# Reading a Leucine-Rich Surface With One Tyrosine in It

Picture a protein surface built mostly from leucine and alanine, with a single tyrosine among them: a flat aromatic ring carrying one polar hydroxyl. What should a binder place against it, and against the greasy ground around it?

The target is a tetratricopeptide repeat-containing protein from Microbispora. Such repeats are helical and often serve as docking surfaces for other proteins. The binder is a small protein with two long helices that touch the target. Everything here is computed: the structures are predicted, and each verdict on binding is drawn from them, not from an experiment.

Target sequence: MDLWQYQAALEELKAAPEPGAKLSALLKAAESCNGELAHGLETEWLDEHRYPLTRSRADVLSQLAELCGDDDPEQALVALEKARTLDPDTEEPYLRIIRLQLSLGRRDDARRTAKLLRQRQAGLGIPPHPRTERALAALFAGKES

Starting binder sequence: GASRRRRERARRIARILGDFAADLKRELREMARNGDNGPYSPEEIAEMIELAEMLAAFYRAMEARLERESQ

Backbone model:
């Protein structure tokens, strides 16, 4: 990406009539950014700055799913799955997905989500945490109250 | 040269984009605080606020990086 993409973003921002369009222009410019630095430095810089951005989006999506869950559980589940994809190493999104799937009667889906969590933790070399296994057992037993 | 001129232009653009993101965050937070969400759901406003904050931080870091590279 070069300076032409940034200049186009500025023109799009000046033309944007409302907050959604402004946010879209800013996000598009950020997603297209790769700087003019050496490839290795660009990758490290992006990793350093991308992690906080990705985590914050996952937290927002999780909070949105909590707000939507009673009225539109399907949309809540979509938001939680996006949060899980953005931050696959954190167990909280998995537990929220499982809780919602069980509330919808989707027990097989909930078991699959629990398996993904265990597989992810195993891939990171993390043994099963007793707290995680207790939380899963409580969710599947229906004792989460 | 051309390389130096391009870096300085990129730095100014990053500053401008960062200022836009910060102003947008403030606007969105005011909308949410007043309950005047316009066409946006509360969920959309919350997501937009977080993205605006992250974008403001991204562009400020880019400006600072480009400023140091201009030495």

The tyrosine is the target's Y6. In the starting model, I13 and L17 on the binder's helix 1 and M62 on its helix 2 pack against it. Nearby lie the target's L10, L23, L26 and A30. At one edge sits the target's K22, paired with the binder's E27. The binder's loop residue Y40 reaches the target's E18 and G20. Each mutant below is compared with the best design so far, and its swaps are kept only if it becomes the new best.

## The greasy faces of the two helices

How is the predicted favourability of binding affected by A to N at position 10, A to L at position 21, P to D at position 42 and M to L at position 54?

Result: It goes down, so the best design so far stays. Before the swaps, M54 on helix 2 packs on the target's L53 and S56, A21 on helix 1 only grazes L26, and A10 and P42 have no steady contact. The mutant's pose is too uncertain to read new contacts from, and nothing separates the four swaps.

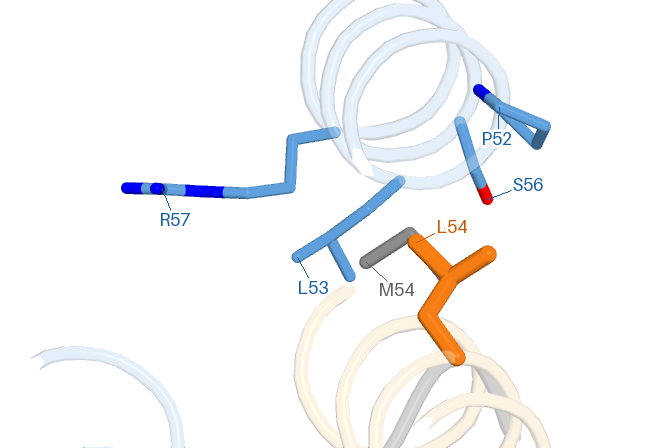
M to L at position 54, laid onto the earlier pose near the target's L53, S56 and R57; the old side chain is gray, the new one orange and the target blue. These views use one predicted model apiece and draw its polar contacts as dashes; the discussion ignores those that don't recur across predictions.

Judge the mutant with L to F at position 17 and A to M at position 46: does predicted binding drop?

Result: Yes, it drops, and neither swap is kept. L17, on helix 1, packs on the target's Y6, L10 and L26; A46, on helix 2, touches nothing steadily. Phenylalanine is still greasy but bulkier, so crowding at position 17 is a possible reason. The model gives no dependable new pose to test that.

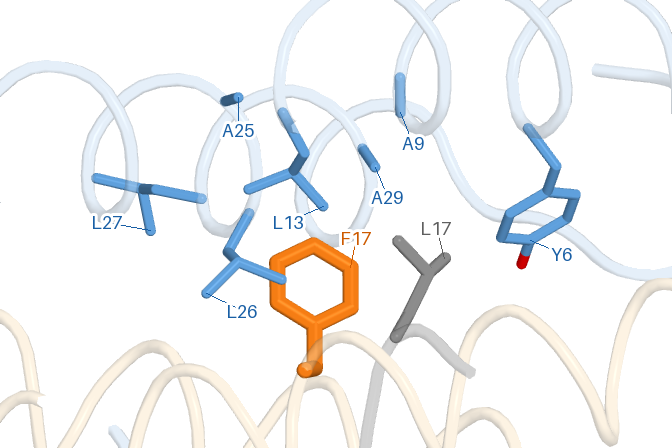
L to F at position 17, laid onto the earlier pose, with the target's Y6, L13, L26 and L27.

Stronger or weaker: which word fits the predicted binding of the mutant with I to L at position 13, A to F at position 46 and L to E at position 51?

Result: Weaker, by a wide margin; the best design so far is unchanged. I13 packs on the target's Y6 and L10, and L51, on helix 2, packs on L23. The likeliest culprit is E51, which sets a negative charge against a greasy leucine, but the three swaps came together and the new contacts are unresolved.

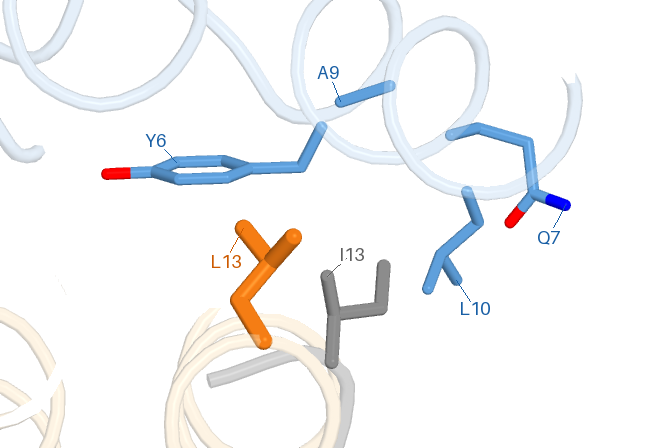
I to L at position 13, laid onto the earlier pose, with the target's Y6, Q7 and L10.

What are R to K at position 9 and F to Y at position 58 likely to do to binding?

Result: Likely diminish it, so both are dropped. R9, near the start of helix 1, packs on the target's L3; F58, on helix 2, packs on A30 and H49. Lysine keeps the positive charge, while tyrosine adds a hydroxyl to a ring in greasy surroundings. That polarity may cost something, though the pair isn't separated and the mutant's contacts can't be trusted.

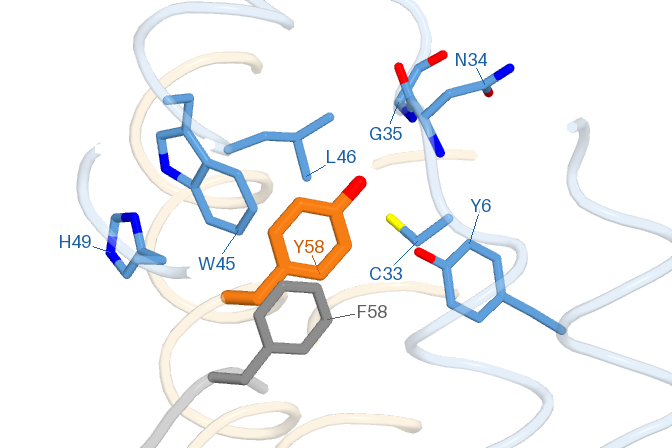
F to Y at position 58, laid onto the earlier pose, with the target's C33, W45 and H49.

In the computational model, do L to K at position 17 and E to T at position 27 tighten or loosen the complex?

Result: They loosen it greatly, and the best design so far stands. L17 packs on the target's Y6, L10 and L26, and E27 forms a salt bridge with K22. The mutant puts a charge where grease was and removes a charge where one was paired. Either could hurt; which matters more is unknown.

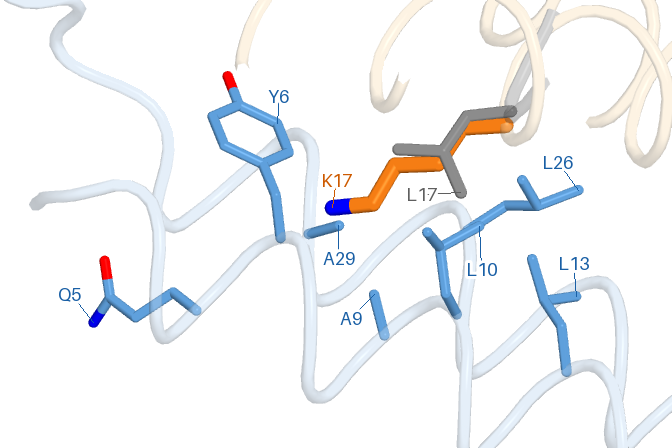
L to K at position 17, laid onto the earlier pose, with the target's Y6, L10, L13 and L26.

## The charged edge, the loop and helix 2

How does the modelled favourability of binding respond to R to S at position 6, L to K at position 24, E to H at position 43 and E to T at position 69?

Result: It goes down, and none of the four is carried forward. L24, on helix 1, packs on the target's P19, K22 and L23. R6 and E43 make only passing contacts, and E69 none that lasts. K24 would bring a positive charge close to the target's own K22, a plausible source of repulsion, but the other three swaps cloud the case.

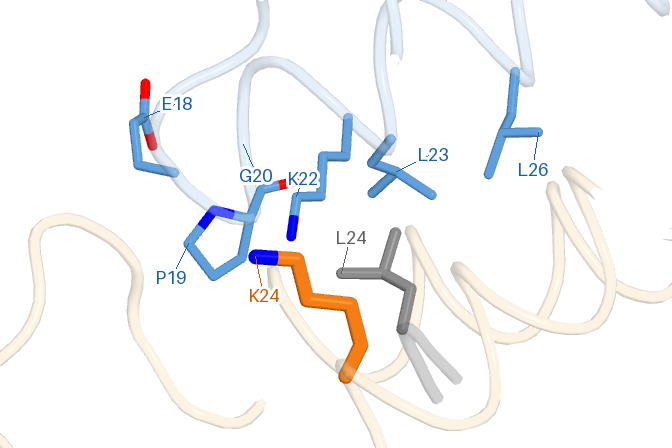
L to K at position 24, laid onto the earlier pose, with the target's P19, K22 and L23.

Judge the mutant with Y to L at position 40 and F to A at position 58: does binding drop in the prediction?

Result: Yes, it drops, so the earlier residues remain. Y40 hydrogen-bonds to the target's E18 and to the backbone of G20, and packs on P19. Leucine can make no side-chain hydrogen bond, and alanine leaves little to cover A30 and H49, where F58 packs. Both losses are reasonable suspects, and neither is isolated.

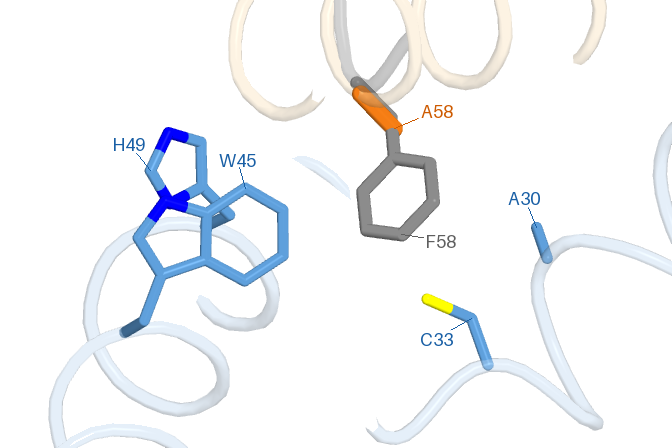
F to A at position 58, laid onto the earlier pose, with the target's A30, W45 and H49.

Now a single swap, R to L at position 65. Is its predicted binding stronger or weaker?

Result: Weaker, so R65 stays. This arginine, on helix 2, packs on the target's W45. Because the swap is alone, the loss belongs to it. Leucine is greasy but shorter and uncharged, so the arginine's length or charge seems to matter, though the mutant's pose is too unsure to say how.

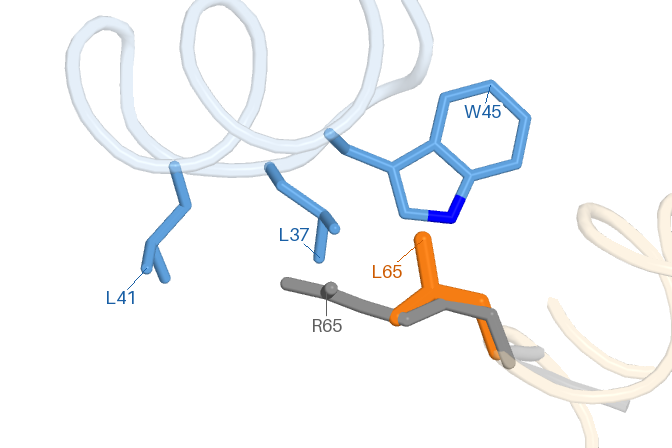
R to L at position 65, laid onto the earlier pose, with the target's L37, L41 and W45.

What are E to S at position 44, E to Q at position 47, E to P at position 50 and A to V at position 52 likely to do to binding?

Result: Likely diminish it, and by a lot; all four are set aside. In the best design so far E47 packs on the target's V60, while the other three make only slight contacts. So the lost contacts don't explain much. Proline, however, fits poorly inside a helix, and P50 may disturb helix 2 itself.

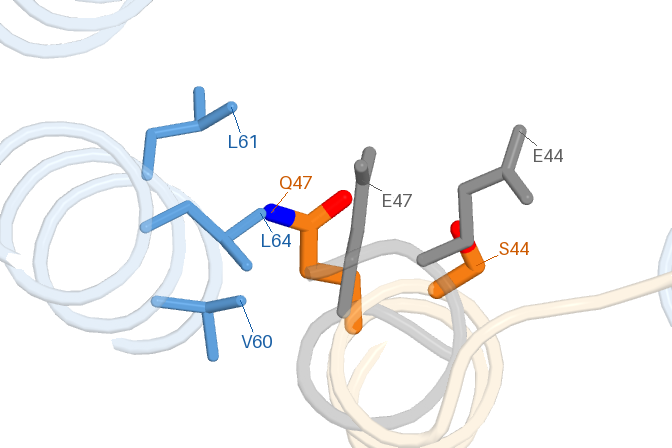
E to Q at position 47 and E to S at position 44, laid onto the earlier pose, with the target's V60, L61 and L64.

Does the model show the complex tightening or loosening with E to D at position 43 and E to L at position 50?

Result: It loosens markedly, and the best design so far holds its place. Both glutamates sit on helix 2 with only light contacts, E43 to the target's L67 and E50 to S56. D43 keeps its charge and L50 does not, which makes the lost charge at 50 a suspect, but the contacts give no firm answer.

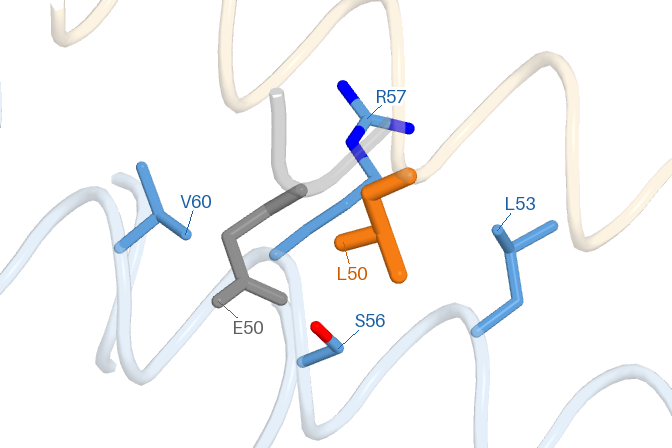
E to L at position 50, laid onto the earlier pose, with the target's L53, S56, R57 and V60.

## Position 58 and its neighbours

How is the predicted favourability of binding affected by F to L at position 58, made alone?

Result: It goes up, and this mutant becomes the best design so far. F58 packed on the target's A30 and H49; L58 packs on V60, Q63, L64 and L67. The binder shifts, and E47 gains a salt bridge with the target's R57, while M54 loses L53 and S56, and R65 loses W45. A likely reason is that leucine, greasy but less bulky than phenylalanine, settles better among the target's own leucines.

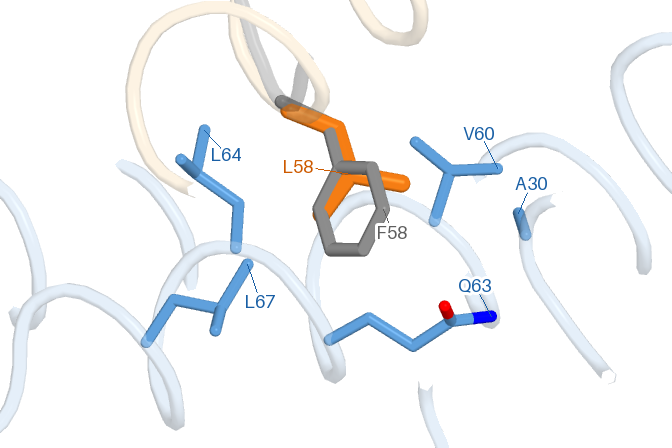
F to L at position 58, with the old binder laid onto the new pose, and the target's A30, V60, L64 and L67.

Judge the mutant with M to R at position 31 and A to V at position 61: does predicted binding drop?

Result: No, it climbs, and both swaps are carried forward. M31, at the end of helix 1, packed on the target's P19, and R31 has no steady contact. V61, on helix 2, extends A61's packing on L67 to L64 and C68. Valine's larger greasy surface may help, but the pose also shifts, and the pair can't be split.

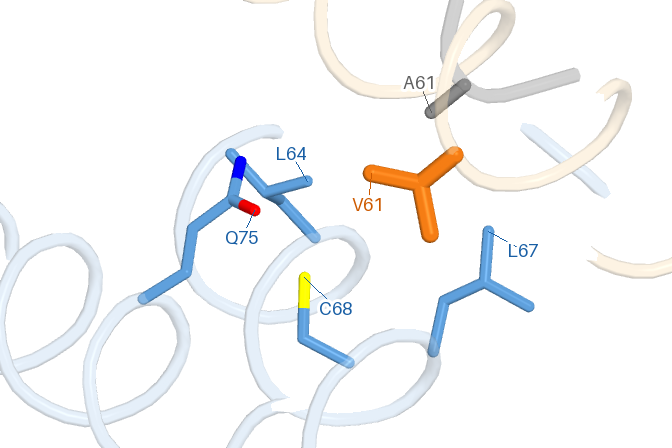
A to V at position 61, with the target's L64, L67, C68 and Q75.

Which word fits the predicted binding of the mutant with R to K at position 9 and Y to M at position 40: stronger or weaker?

Result: Weaker, and heavily so; neither swap is kept. R9 now packs on the target's Y6, and Y40 still hydrogen-bonds to E18 and the backbone of G20. Methionine is greasy and cannot replace those side-chain hydrogen bonds, a likely part of the loss. The mutant's own pose stays unclear.

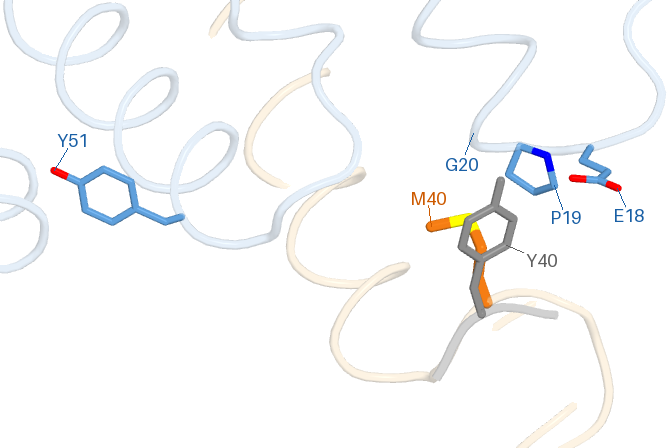
Y to M at position 40, with the target's E18, P19 and G20.

What are R to I at position 9, M to I at position 54 and V to W at position 61 likely to do to binding?

Result: Likely nothing, so the best design so far is retained. W61 keeps the target's L64, L67 and C68 and adds D71, D72 and Q75, with a hydrogen bond to Q75. I54 holds R57 and L61 and adds V60, while I9 trades Y6 for L3. Elsewhere I13 loses A29, A30 and C33. Those losses may offset the gains.

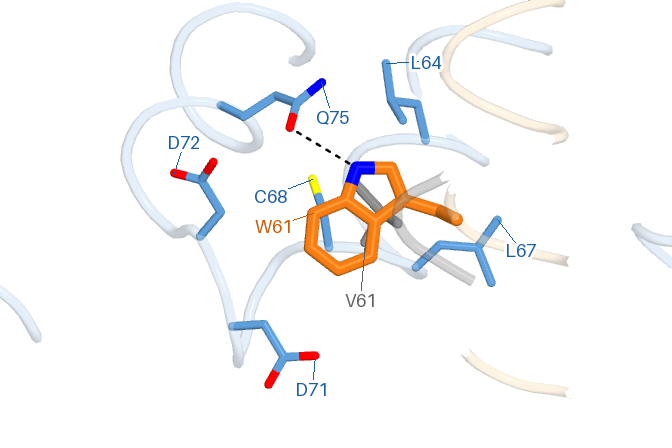
V to W at position 61, with the target's L64, L67, D71 and Q75.

## Helix 1, from Y6 to K22

In the computational model, do A to Q at position 10, A to S at position 14 and Y to F at position 59 tighten or loosen the complex?

Result: They tighten it, and all three join the best design so far. On helix 1, Q10 packs on the target's M1 and L3, and S14 gains a hydrogen bond to Y6. On helix 2, F59 gives up Y59's hydrogen bond to the backbone of A30 but packs on Y6, A29 and A30. A polar partner for Y6's hydroxyl is an attractive explanation, though the credit is shared.

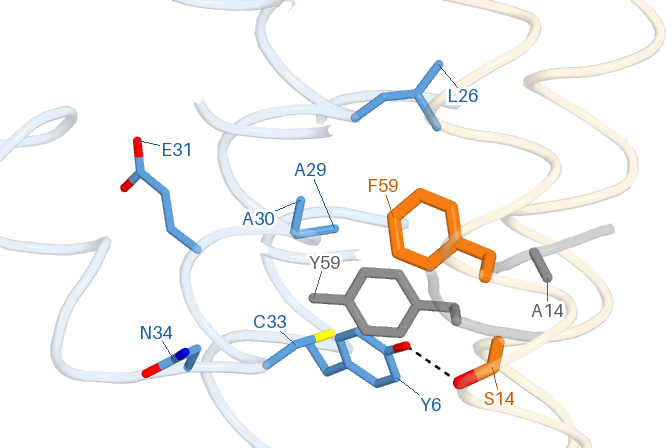
Y to F at position 59 and A to S at position 14, with the target's Y6, L26, A29 and A30.

How does predicted favourability change with I to G at position 13, N to L at position 37 and M to L at position 54?

Result: It is essentially unaffected, and the best design so far stays. I13 packs on the target's Y6, Q7 and L10, and G13 merely grazes Y6. L54 keeps R57 and L61 but loses K82, and position 37, in the loop, has no steady contact either way. L58 gains V60 and L64, which may offset the loss at 13.

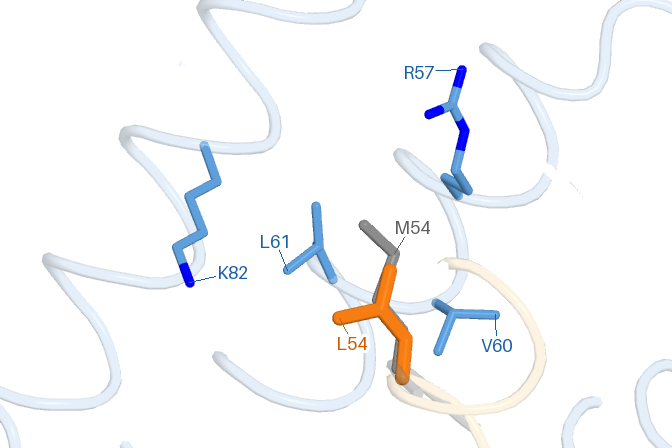
M to L at position 54, with the target's R57, V60, L61 and K82.

Judge the mutant with S to R at position 3, R to E at position 9, F to S at position 20 and L to D at position 24: does binding drop in the model?

Result: No, it climbs, and all four swaps are kept. D24 still packs on the target's P19 and K22 and adds a hydrogen bond to the backbone of L23. E9 still packs on L3, S20 still packs on L13, and R3 touches nothing steadily. A negative charge beside the positive K22 is a sensible reason for D24 to suit its place, but four swaps share the gain.

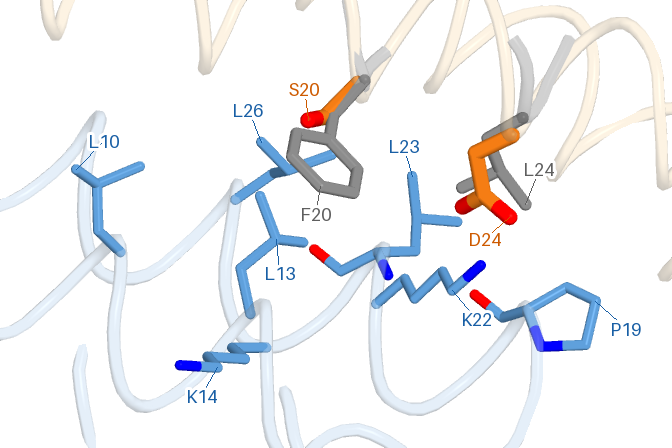
L to D at position 24 and F to S at position 20, with the target's L13, P19, K22 and L23.

This last mutant is the overall best, predicted to bind far more strongly than the starting design.

Final binder sequence: GARRRRREEQRRISRILGDSAADDKRELRERARNGDNGPYSPEEIAEMIELAEMLAALFRVMEARLERESQ

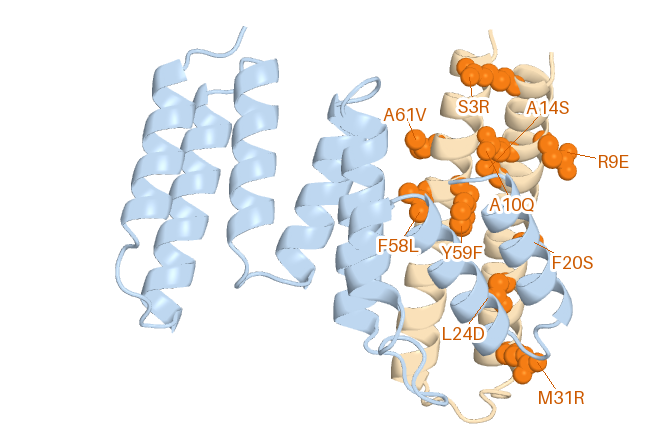
The whole final complex, with the target pale blue, the binder pale orange, and the side chains that differ from the start shown as orange spheres.

## What this target wants from a binder

The predictions favor a greasy core with polar contacts at chosen points. Position 58 gives the clearest lesson: leucine, tested alone, improves on phenylalanine, while tyrosine and alanine appear only in weaker mutants. Around it, L51, L55, F59, V61 and M62 cover the target's leucines, alanines and valine. Valine at 61 came in with a gain; the much larger tryptophan, in mixed company, added contacts but no predicted benefit.

On helix 1, keep L17 greasy: phenylalanine and lysine there both belong to losing sets. S14 offers Y6 a hydrogen bond. Near K22, favor negative charge: E27 pairs with it, and D24 arrived with a gain, whereas K24 came with a loss. On helix 2, E47 and E50 both form salt bridges with R57 in the final model.

Keep Y40 for its hydrogen bonds, since leucine and methionine both came with losses, and keep R65, whose change to leucine hurt by itself. Avoid proline within helix 2 and charge against L23 from position 51, though neither was tested alone. Positions 13 and 54 look more forgiving: glycine at 13, and isoleucine or leucine at 54, each appear in a mutant that holds level.